# Designing an antibody Fv against a polymerase beta nucleotidyltransferase domain-containing protein

Target, from the Microgenomates group (residues unprefixed): MLDFKISQLLGRIVYKYLPKDSYNAFVFGSRATGKNRKFSDLDLGIKGPKPLTPKEYILIKNDLDDSDIPYRVDLVDFAKVNNKFKQILNSSIIKI

Starting Fv (heavy chain H:, light chain L:, each numbered sequentially): VH: QVQLQESGPGLVKPSQTLSLTCSFSGFLFNKYNEYLGWIRQPSGKGLEWLAYIYRYDAEDYNPSLKSRLTISKDTSKNQVSLKITSVTAADTAVYFCARTHDYVIDYWGQGTLVTVSS VL: DIQMTQSTSSLSASVGDRVTITCRASQRIDNLLAWYQQKPGKAVKLLIYYASRLQSGVPSRFSGSGSGTDYTLTISSLQQEDFATYFCQQFVSDVPTFGQGTKLEIK

Here is the predicted structure of the unmutated complex.
């Protein structure tokens, strides 16, 4: 299960730059299914009405990298991925 | 250590299709924020971006060249390929493979020269 | 769409000199800019990303600065191995574009 303090930190970082009412942030992959190792990467997805600009992506990524999160965060913009890859969302996710 | 190695035909005749291959090692191409692409440099001219391909199979092309470009990957062989159709002398250039991580090109190959000539 | 201009195509300098290379964007690029070093027959190397962050393994004599549309690469004490061509690149848009390059030559 995702640590509540990590979940809150992820939300503060993402929604500093993106409107919460139109962009959804979520954890997916091994940390969402509970199959993660303790210090494995965290997969963070963002889905909204349009792709993130490079500026938005980089600002969020830099804040994630500079944060107290004890593992690497892989940021994925689901507005840019194809429908085949979006099938990963049929598995468990953790809404932020 | 990340390594990228371009392979190409050297010489191509006008109107033919140019095929390039980039062999990569030192990373698995399995991160969502990594992508590979092609950049070219005509003699005495600046760098021109051609295409990117992503792990999740999306492809981005330079709009000015899009109708002539096809990028593809074969992850079982650790290769990315580029095809340019209907080549002319204007396609004579050094072609570079490059890796991008979070919008930053952090590794380049040494380049391979392709000459379009009769 | 975004044009990157390096107004100096060639620059002569001696070992030990402080060298500054400039790059101007046709519109604001919000520090989303990289600097590269190109030597004949060698792979291009990333030096600076996000306008001012030094890439791992790059000597500390390299630095980047600037904001808005105007950016600079500085080499604080030029070494023999630094004679090369230097390019800037923007990544504000999904279509990366590059400066034409500045060739740094031995005086």
């Amino acid at each position: 299960m995702l640590d509540f303090k990590i979940s809150q930190l992820l939300g503060r970082i993402v929604y500093k730059y993106l409107p919460k009412d139109s962009y959804n942030a979520f954890v997916f992959g091994s940390r969402a299914t509970g199959k993660n190792r303790k210090f494995s990467d965290l997969d963070l997805g963002i889905k909204g009405p349009k792709p993130l600009t490079p500026k938005e992506y980089i600002l969020i990524k830099n804040d994630l990298d500079d944060s107290d999160i004890p593992y690497r965060v892989d940021l994925v913009d689901f507005a840019k991925v194809n429908n085949k890859f979006k099938q990963i969302l049929n598995s468990s996710i953790i809404k932020i | 250590q990340v390594q990228l190695q371009e392979s190409g035909p050297g010489l191509v005749k006008p109107s033919q299709t140019l095929s390039l291959t980039c062999s990569f090692s030192g990373f698995l191409f399995n991160k969502y924020n990594e992508y590979l692409g092609w950049i070219r440099q005509p003699s005495g001219k600046g760098l021109e971006w051609l295409a990117y391909i992503y792990r999740y199979d999306a492809e981005d092309y330079n709009p000015s060249l899009k109708s002539r470009l096809t990028i593809s990957k074969d992850t079982s062989k650790n290769q990315v390929s580029l095809k340019i159709t209907s080549v002319t002398a204007a396609d004579t250039a050094v072609y570079f493979c490059a890796r991008t991580h979070d919008y930053v090109i952090d590794y380049w190959g040494q380049g391979t020269l392709v000459t379009v000539s009769s | 769409d975004i044009q990157m201009t390096q107004s100096t195509s060639s620059l002569s300098a001696s070992v030990g000199d402080r060298v500054t290379i400039t790059c101007r964007a046709s519109q604001r690029i919000d520090n989303l800019l990289a600097w590269y070093q190109q030597k004949p027959g060698k792979a291009v190397k990333l030096l600076i990303y996000y306008a001012s962050r030094l890439q791992s393994g790059v000597p500390s004599r390299f630095s980047g600065s600037g904001s808005g549309t105007d950016y600079t690469l500085t080499i604080s004490s030029l070494q023999q191995e630094d004679f090369a061509t230097y390019f800037c690149q923007q990544f504000v848009s999904d279509v990366p574009t590059f400066g034409q390059g500045t060739k740094l030559e031995i005086k």

Every structure and binding outcome here is a prediction from a modeled interface, not a measurement.

## L:aspartate 30 to glutamate, L:arginine 53 to serine, L:serine 93 to phenylalanine, H:aspartate 57 to serine

Problem: How do these four loop mutations affect the starting template?

Solution: Predicted binding is weaker, so the template stays. L:Asp30 originally forms a salt bridge with Lys55, but the candidate cannot be placed reliably, leaving the cause uncertain.

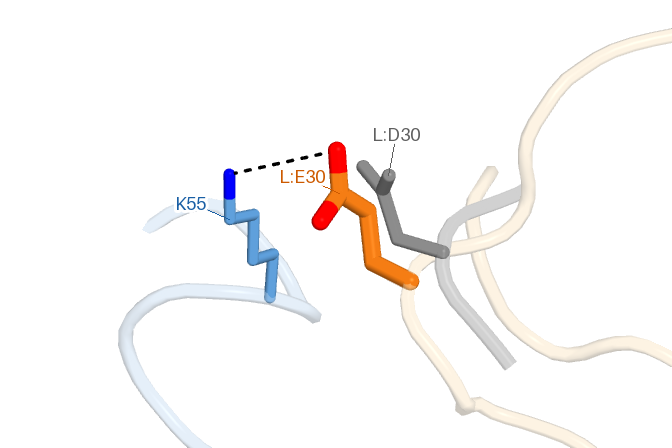
L:aspartate 30 to glutamate beside Lys55, with the old side chain gray, the new orange and the target blue. Here and below, any dashes link polar atoms that lie close in one sampled model; a bond that most other predictions lack is treated as absent in the text.

## H:tyrosine 56 to phenylalanine

Problem: What follows from removing this CDR-H2 hydroxyl?

Solution: Predicted binding is much stronger, and this becomes the template. The ring keeps Val81, Phe85 and a backbone hydrogen bond to Asn82, and now also reaches Phe28 and Val76. This hydrophobic patch probably suits a ring with no polar tip to bury. Next door, H:Arg55 gains a salt bridge to Asp43.

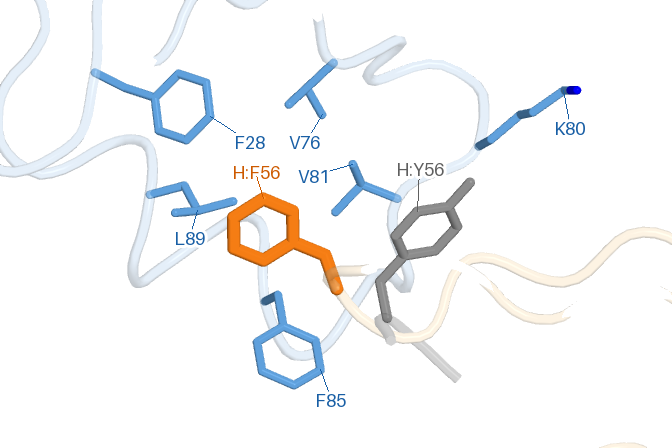
H:tyrosine 56 to phenylalanine among Phe28, Val76, Val81 and Phe85.

## H:lysine 31 to arginine, H:tyrosine 54 to methionine, H:aspartate 60 to tyrosine, H:aspartate 102 to phenylalanine

Problem: What happens when all three heavy-chain CDRs change?

Solution: The predicted effect is negative. H:Arg31 pairs with Asp41 and H:Phe102 rests against Pro54 and Tyr57, but H:Tyr60 gives up the salt bridge to Lys80. That loss may outweigh the gains, though no mutation is isolated. None is kept.

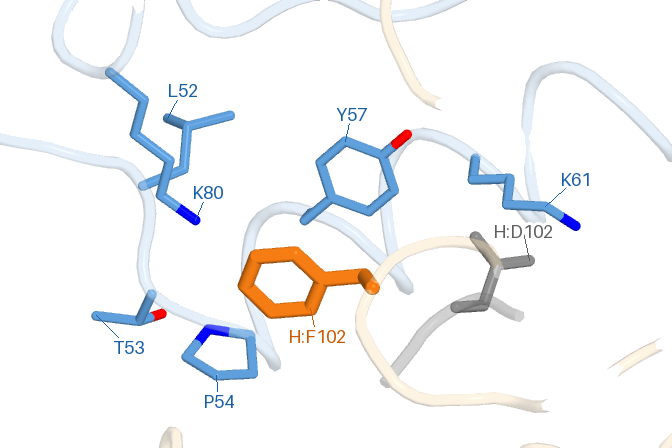
H:aspartate 102 to phenylalanine near Pro54, Tyr57 and Lys61.

## H:lysine 31 to arginine, H:asparagine 33 to glutamate

Problem: How does the same arginine fare alongside an acid in CDR-H1?

Solution: The pair gives stronger predicted binding and enters the template. H:Arg31 again reaches Asp41. Where H:Asn33 lay against Tyr57, H:Glu33 forms salt bridges with Lys61 and Arg72 and a backbone hydrogen bond to Asp74. These attractions plausibly outweigh having H:Glu33 near Asp74 and H:Arg31 near Arg72, both like-charge pairs.

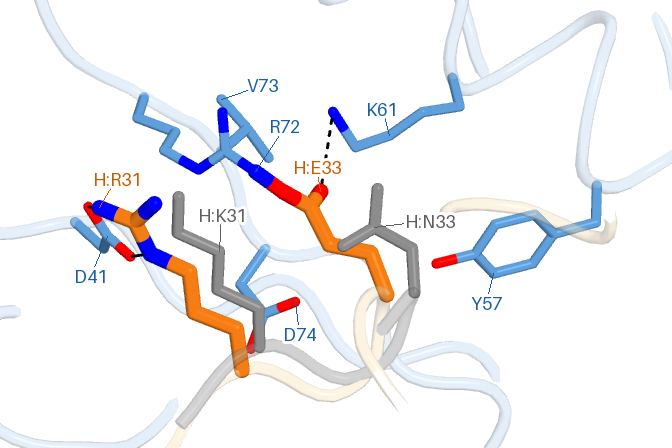
H:asparagine 33 to glutamate and H:lysine 31 to arginine with Asp41, Lys61, Arg72 and Asp74.

## H:tyrosine 32 to phenylalanine, H:glutamate 33 to serine, H:tyrosine 54 to methionine, H:aspartate 102 to alanine

Problem: What comes of replacing two tyrosines and two acids across the heavy-chain loops?

Solution: Much weaker binding is predicted, and the template stands. H:Ser33 loses both salt bridges, H:Met54 leaves Lys80, and H:Ala102 loses Tyr57. The Fv shifts, separating H:Arg55 from Asp43 and Asp74. The broken charge network is a likely cause.

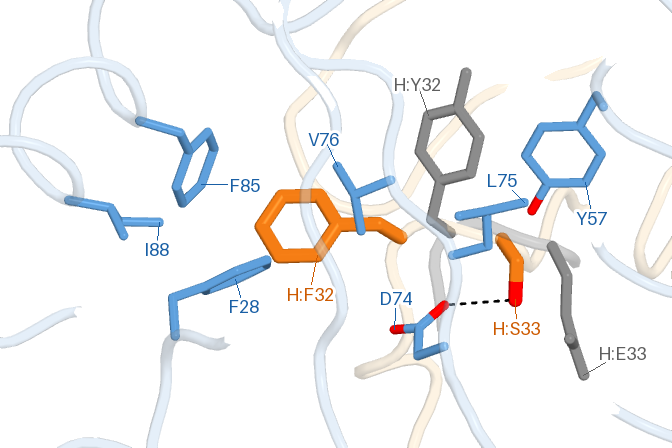
H:tyrosine 32 to phenylalanine and H:glutamate 33 to serine near Phe28, Asp74, Val76 and Phe85.

## H:arginine 55 to lysine

Problem: Does the kind of positive charge matter at this CDR-H2 position?

Solution: Predicted binding is about the same. Arginine bridges Asp43 and Asp74, while lysine holds only Asp74, so one salt bridge appears sufficient. The template keeps arginine.

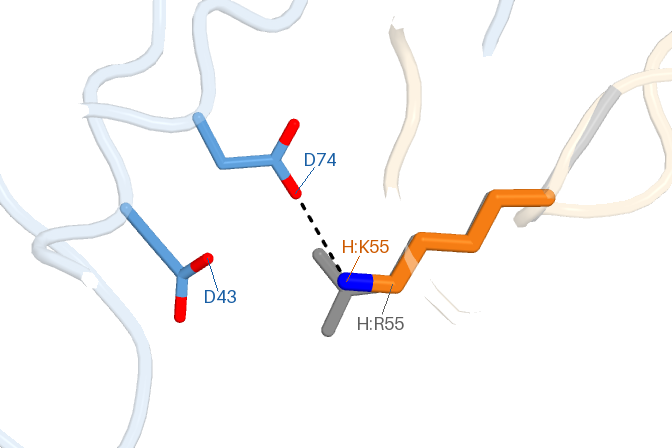
H:arginine 55 to lysine beside Asp43 and Asp74.

## H:glutamate 33 to asparagine, H:aspartate 60 to glutamate, L:serine 52 to lysine, L:valine 92 to aspartate

Problem: How does a CDR-H1 reversion combine with three other loop mutations?

Solution: The predicted effect is strongly negative, and all four are dropped. H:Asn33 returns to Tyr57, abandoning Lys61 and Arg72, while H:Glu60 loses Lys80 despite keeping its charge. The light-chain positions make little or no contact, so the three missing salt bridges are the likelier explanation.

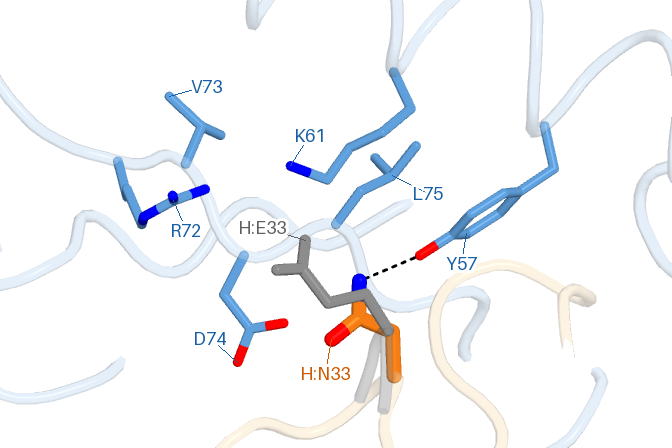
H:glutamate 33 to asparagine with Tyr57, Lys61, Arg72 and Asp74.

## L:valine 92 to leucine

Problem: What does a longer aliphatic side chain do in CDR-L3?

Solution: The predicted effect is neutral, and valine stays. L:Val92 only grazes Pro54. Leucine reaches Lys55, but L:Asp30 stops packing there, apparently an even trade.

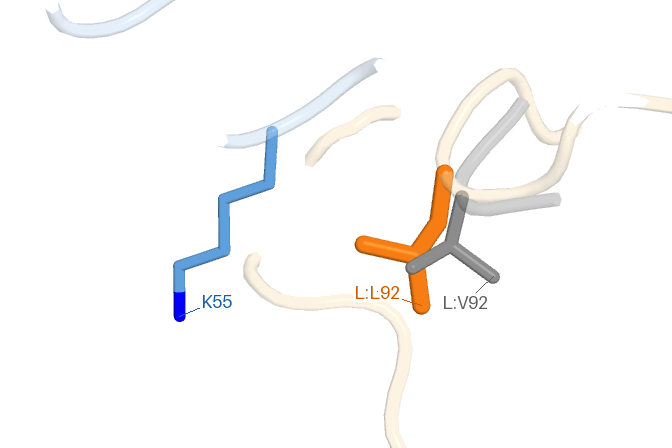
L:valine 92 to leucine beside Lys55.

## H:tyrosine 32 to leucine

Problem: How does a branched side chain compare with this CDR-H1 ring?

Solution: Predicted binding is far weaker, so tyrosine remains. It lies against Tyr57, Val76, Asp77 and Lys80, with a backbone hydrogen bond to Asp74. Leucine sustains none of this, and H:Glu33 loses Lys61 too. Hydrophobicity alone seems insufficient here.

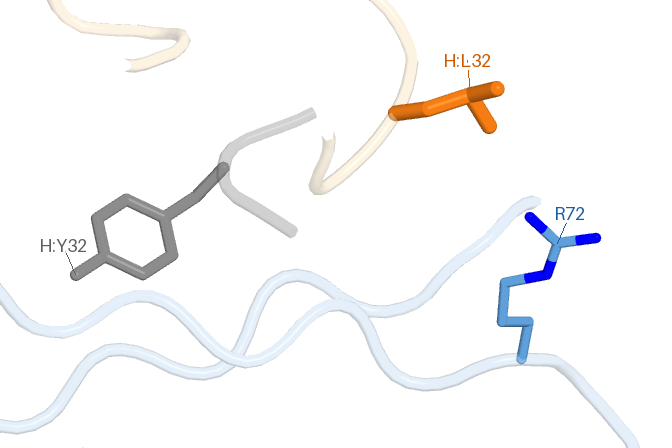
H:tyrosine 32 to leucine near Arg72, with the old binder overlaid on the new pose.

## H:alanine 58 to valine, H:tyrosine 103 to tryptophan

Problem: What does extra bulk do in CDR-H2 and CDR-H3?

Solution: It weakens predicted binding and is not kept. H:Val58 adds Val81 to its Lys80 contact, but H:Trp103 loses Tyr57, and both H:Tyr32 and H:Tyr54 come away from Lys80. Either larger residue may disturb the fit around that lysine.

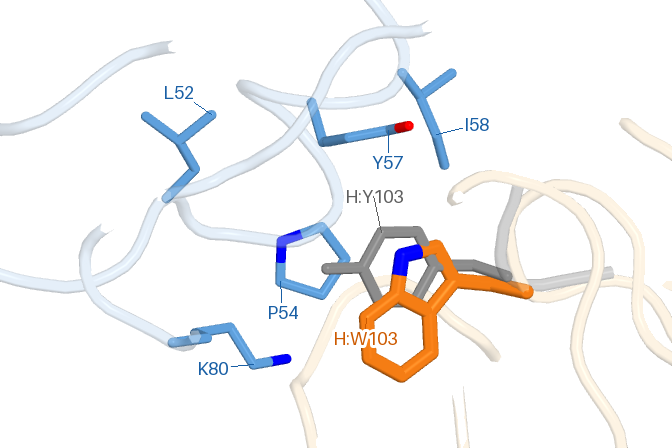
H:tyrosine 103 to tryptophan among Pro54, Tyr57, Ile58 and Lys80.

## H:arginine 31 to leucine, H:tyrosine 32 to histidine

Problem: What happens when these CDR-H1 neighbors change together?

Solution: Predicted binding holds level, leaving the template unchanged. H:Leu31 loses the Asp41 salt bridge, but also escapes the like charge of Arg72 and touches Asp74. H:His32 preserves most of tyrosine's contacts, suggesting that another flat ring can serve.

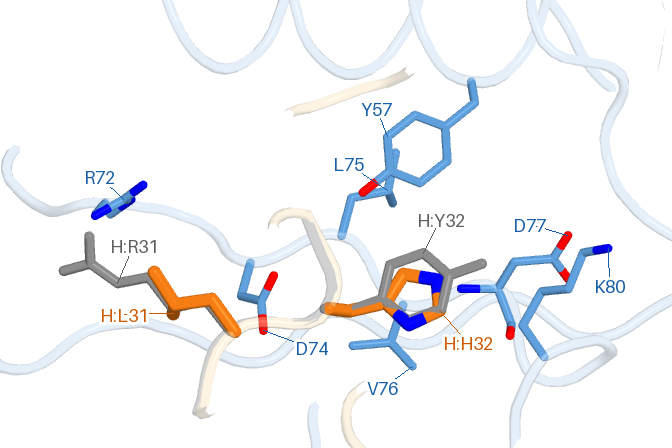
H:tyrosine 32 to histidine and H:arginine 31 to leucine with Tyr57, Arg72, Asp74 and Val76.

## H:tyrosine 54 to glutamate

Problem: How does an acid fare in place of this CDR-H2 ring?

Solution: A large negative effect is predicted, so tyrosine stays. It lies along Lys80, whereas glutamate finds no lasting partner despite its complementary charge. The Fv moves, and H:Tyr32 loses Tyr57 and its hydrogen bond to Asp74. The ring at H:54 may help orient the binder.

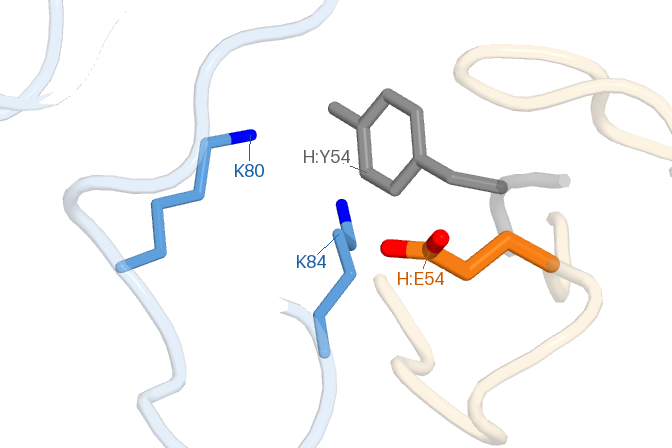
H:tyrosine 54 to glutamate near Lys80 and Lys84.

## H:tyrosine 32 to aspartate

Problem: What does a short acid do at this CDR-H1 position?

Solution: Predicted binding is weaker, and the candidate is set aside. Aspartate retains Val76 and the backbone hydrogen bond to Asp74 but loses Tyr57, Asp77 and Lys80. That remaining foothold may explain why it costs less than leucine.

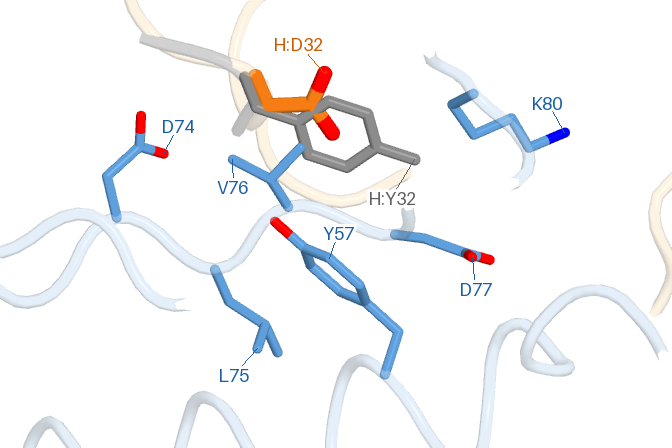
H:tyrosine 32 to aspartate with Tyr57, Asp74, Val76, Asp77 and Lys80.

## H:arginine 55 to asparagine

Problem: What if this CDR-H2 side chain becomes short and neutral?

Solution: Predicted binding weakens sharply, so arginine is retained. Both salt bridges, to Asp43 and Asp74, vanish, and H:Tyr32 moves from Tyr57 toward Phe28 and Phe85. Since lysine is tolerated, this acidic patch appears to need a long, positive partner.

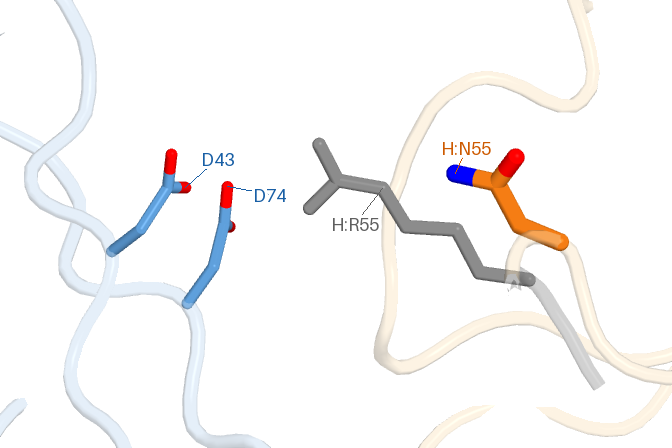
H:arginine 55 to asparagine beside Asp43 and Asp74.

## L:tyrosine 50 to leucine

Problem: How much does this CDR-L2 ring matter?

Solution: Little change in binding is predicted, and the template stays. Leucine loses tyrosine's contact with Ile58, and L:Leu32 also comes off that residue. These contacts seem to contribute little.

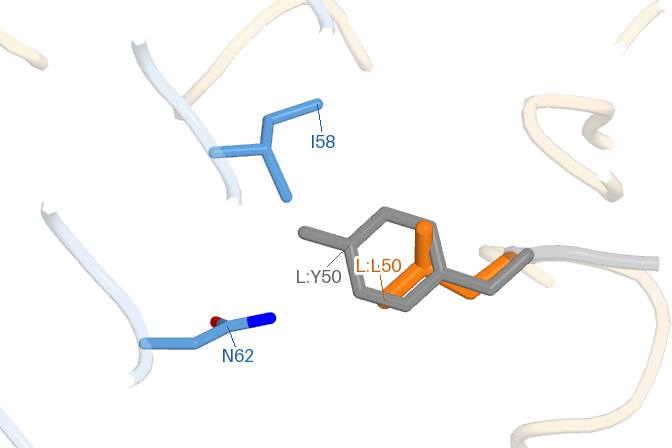
L:tyrosine 50 to leucine near Ile58 and Asn62.

## H:glutamate 33 to methionine, H:tyrosine 103 to methionine

Problem: How do flexible, nonpolar side chains fare in CDR-H1 and CDR-H3?

Solution: Their predicted effect is negative, and neither is kept. H:Met103 still covers Pro54, Tyr57 and Ile58, but H:Met33 trades two salt bridges for contact with Tyr57. That trade is the likelier cause, consistent with the earlier candidates that replace H:Glu33.

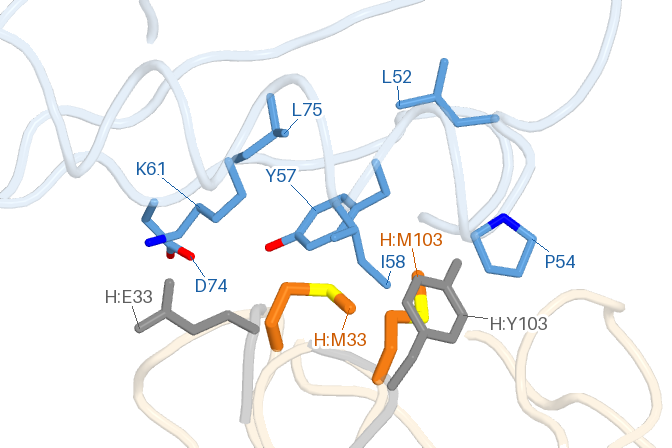
H:tyrosine 103 to methionine and H:glutamate 33 to methionine with Pro54, Tyr57, Ile58 and Lys61.

## H:phenylalanine 29 to leucine, H:tyrosine 32 to phenylalanine, L:valine 92 to tyrosine, L:aspartate 94 to leucine

Problem: What results from two mutations each in CDR-H1 and CDR-L3?

Solution: Stronger binding is predicted, and all four join the template. H:Phe32 keeps tyrosine's contacts and adds Leu75, while L:Leu94 settles against Pro54, which aspartate only skimmed. H:Tyr103 gains a hydrogen bond to Lys80. H:Leu29 and L:Tyr92 make little or no contact, so improved nonpolar packing at the other two sites is plausible, though no single mutation can be credited.

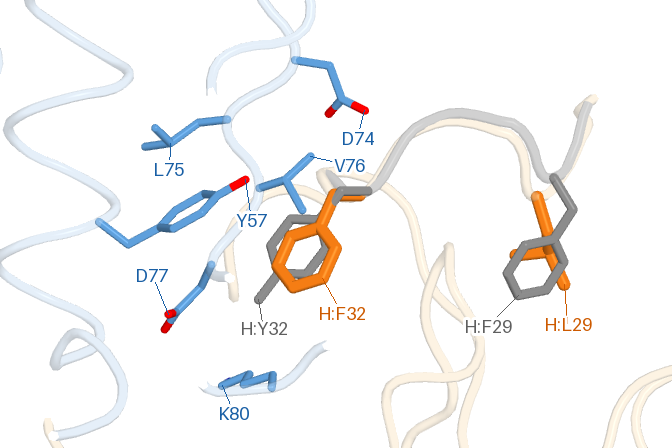
H:tyrosine 32 to phenylalanine and H:phenylalanine 29 to leucine, shown with Tyr57, Leu75, Val76 and Lys80.

## H:valine 104 to isoleucine, L:serine 93 to threonine

Problem: What does one extra carbon do in each of CDR-H3 and CDR-L3?

Solution: Predicted binding is essentially unchanged, and neither mutation is adopted. Like the residues they replace, H:Ile104 makes no lasting contact and L:Thr93 merely brushes Pro54.

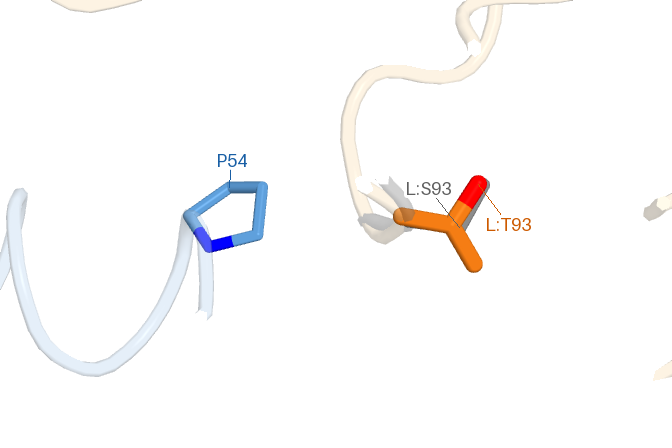
L:serine 93 to threonine beside Pro54.

## The final design and what the predictions favor

The best design carries H:Leu29, H:Arg31, H:Phe32, H:Glu33, H:Phe56, L:Tyr92 and L:Leu94. Its interface is confidently modeled, and its predicted binding is much stronger than that of the starting Fv.

Final sequence: VH: QVQLQESGPGLVKPSQTLSLTCSFSGFLLNRFEEYLGWIRQPSGKGLEWLAYIYRFDAEDYNPSLKSRLTISKDTSKNQVSLKITSVTAADTAVYFCARTHDYVIDYWGQGTLVTVSS VL: DIQMTQSTSSLSASVGDRVTITCRASQRIDNLLAWYQQKPGKAVKLLIYYASRLQSGVPSRFSGSGSGTDYTLTISSLQQEDFATYFCQQFYSLVPTFGQGTKLEIK

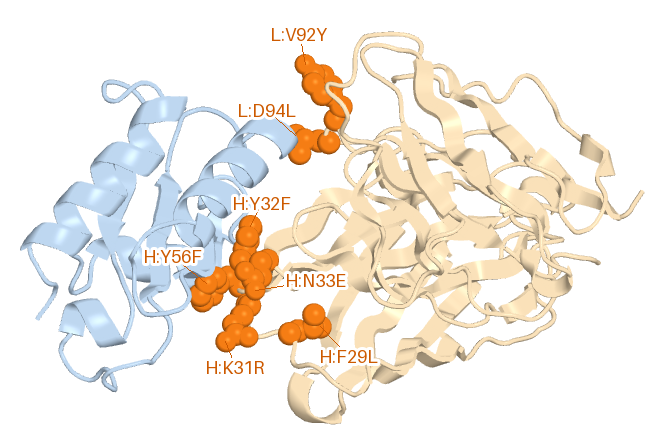
The final complex, with the target pale blue, the binder pale orange and mutated side chains as orange spheres.

The predictions favor two heavy-chain rings at the core. Phenylalanine at H:56 suits the hydrophobic patch of Phe28, Val76, Val81 and Phe85. H:32 needs a flat ring against Tyr57 and Val76: tyrosine serves, as can phenylalanine or histidine in combination with other mutations.

Around these rings, the predictions favor matched charges: arginine or lysine at H:55 for Asp74 and, judging from combined mutations, glutamate at H:33 for Lys61 and Arg72 and aspartate at H:60 for Lys80. Tyrosine is favored at H:54 and probably H:103. Leucine at L:94 may help against Pro54, while H:31, L:50 and L:92 appear more tolerant.

The changes to avoid, by these predictions, are leucine or aspartate at H:32, an acid at H:54, a short neutral residue at H:55, and combinations that remove the charge at H:33 or enlarge H:58 and H:103 together.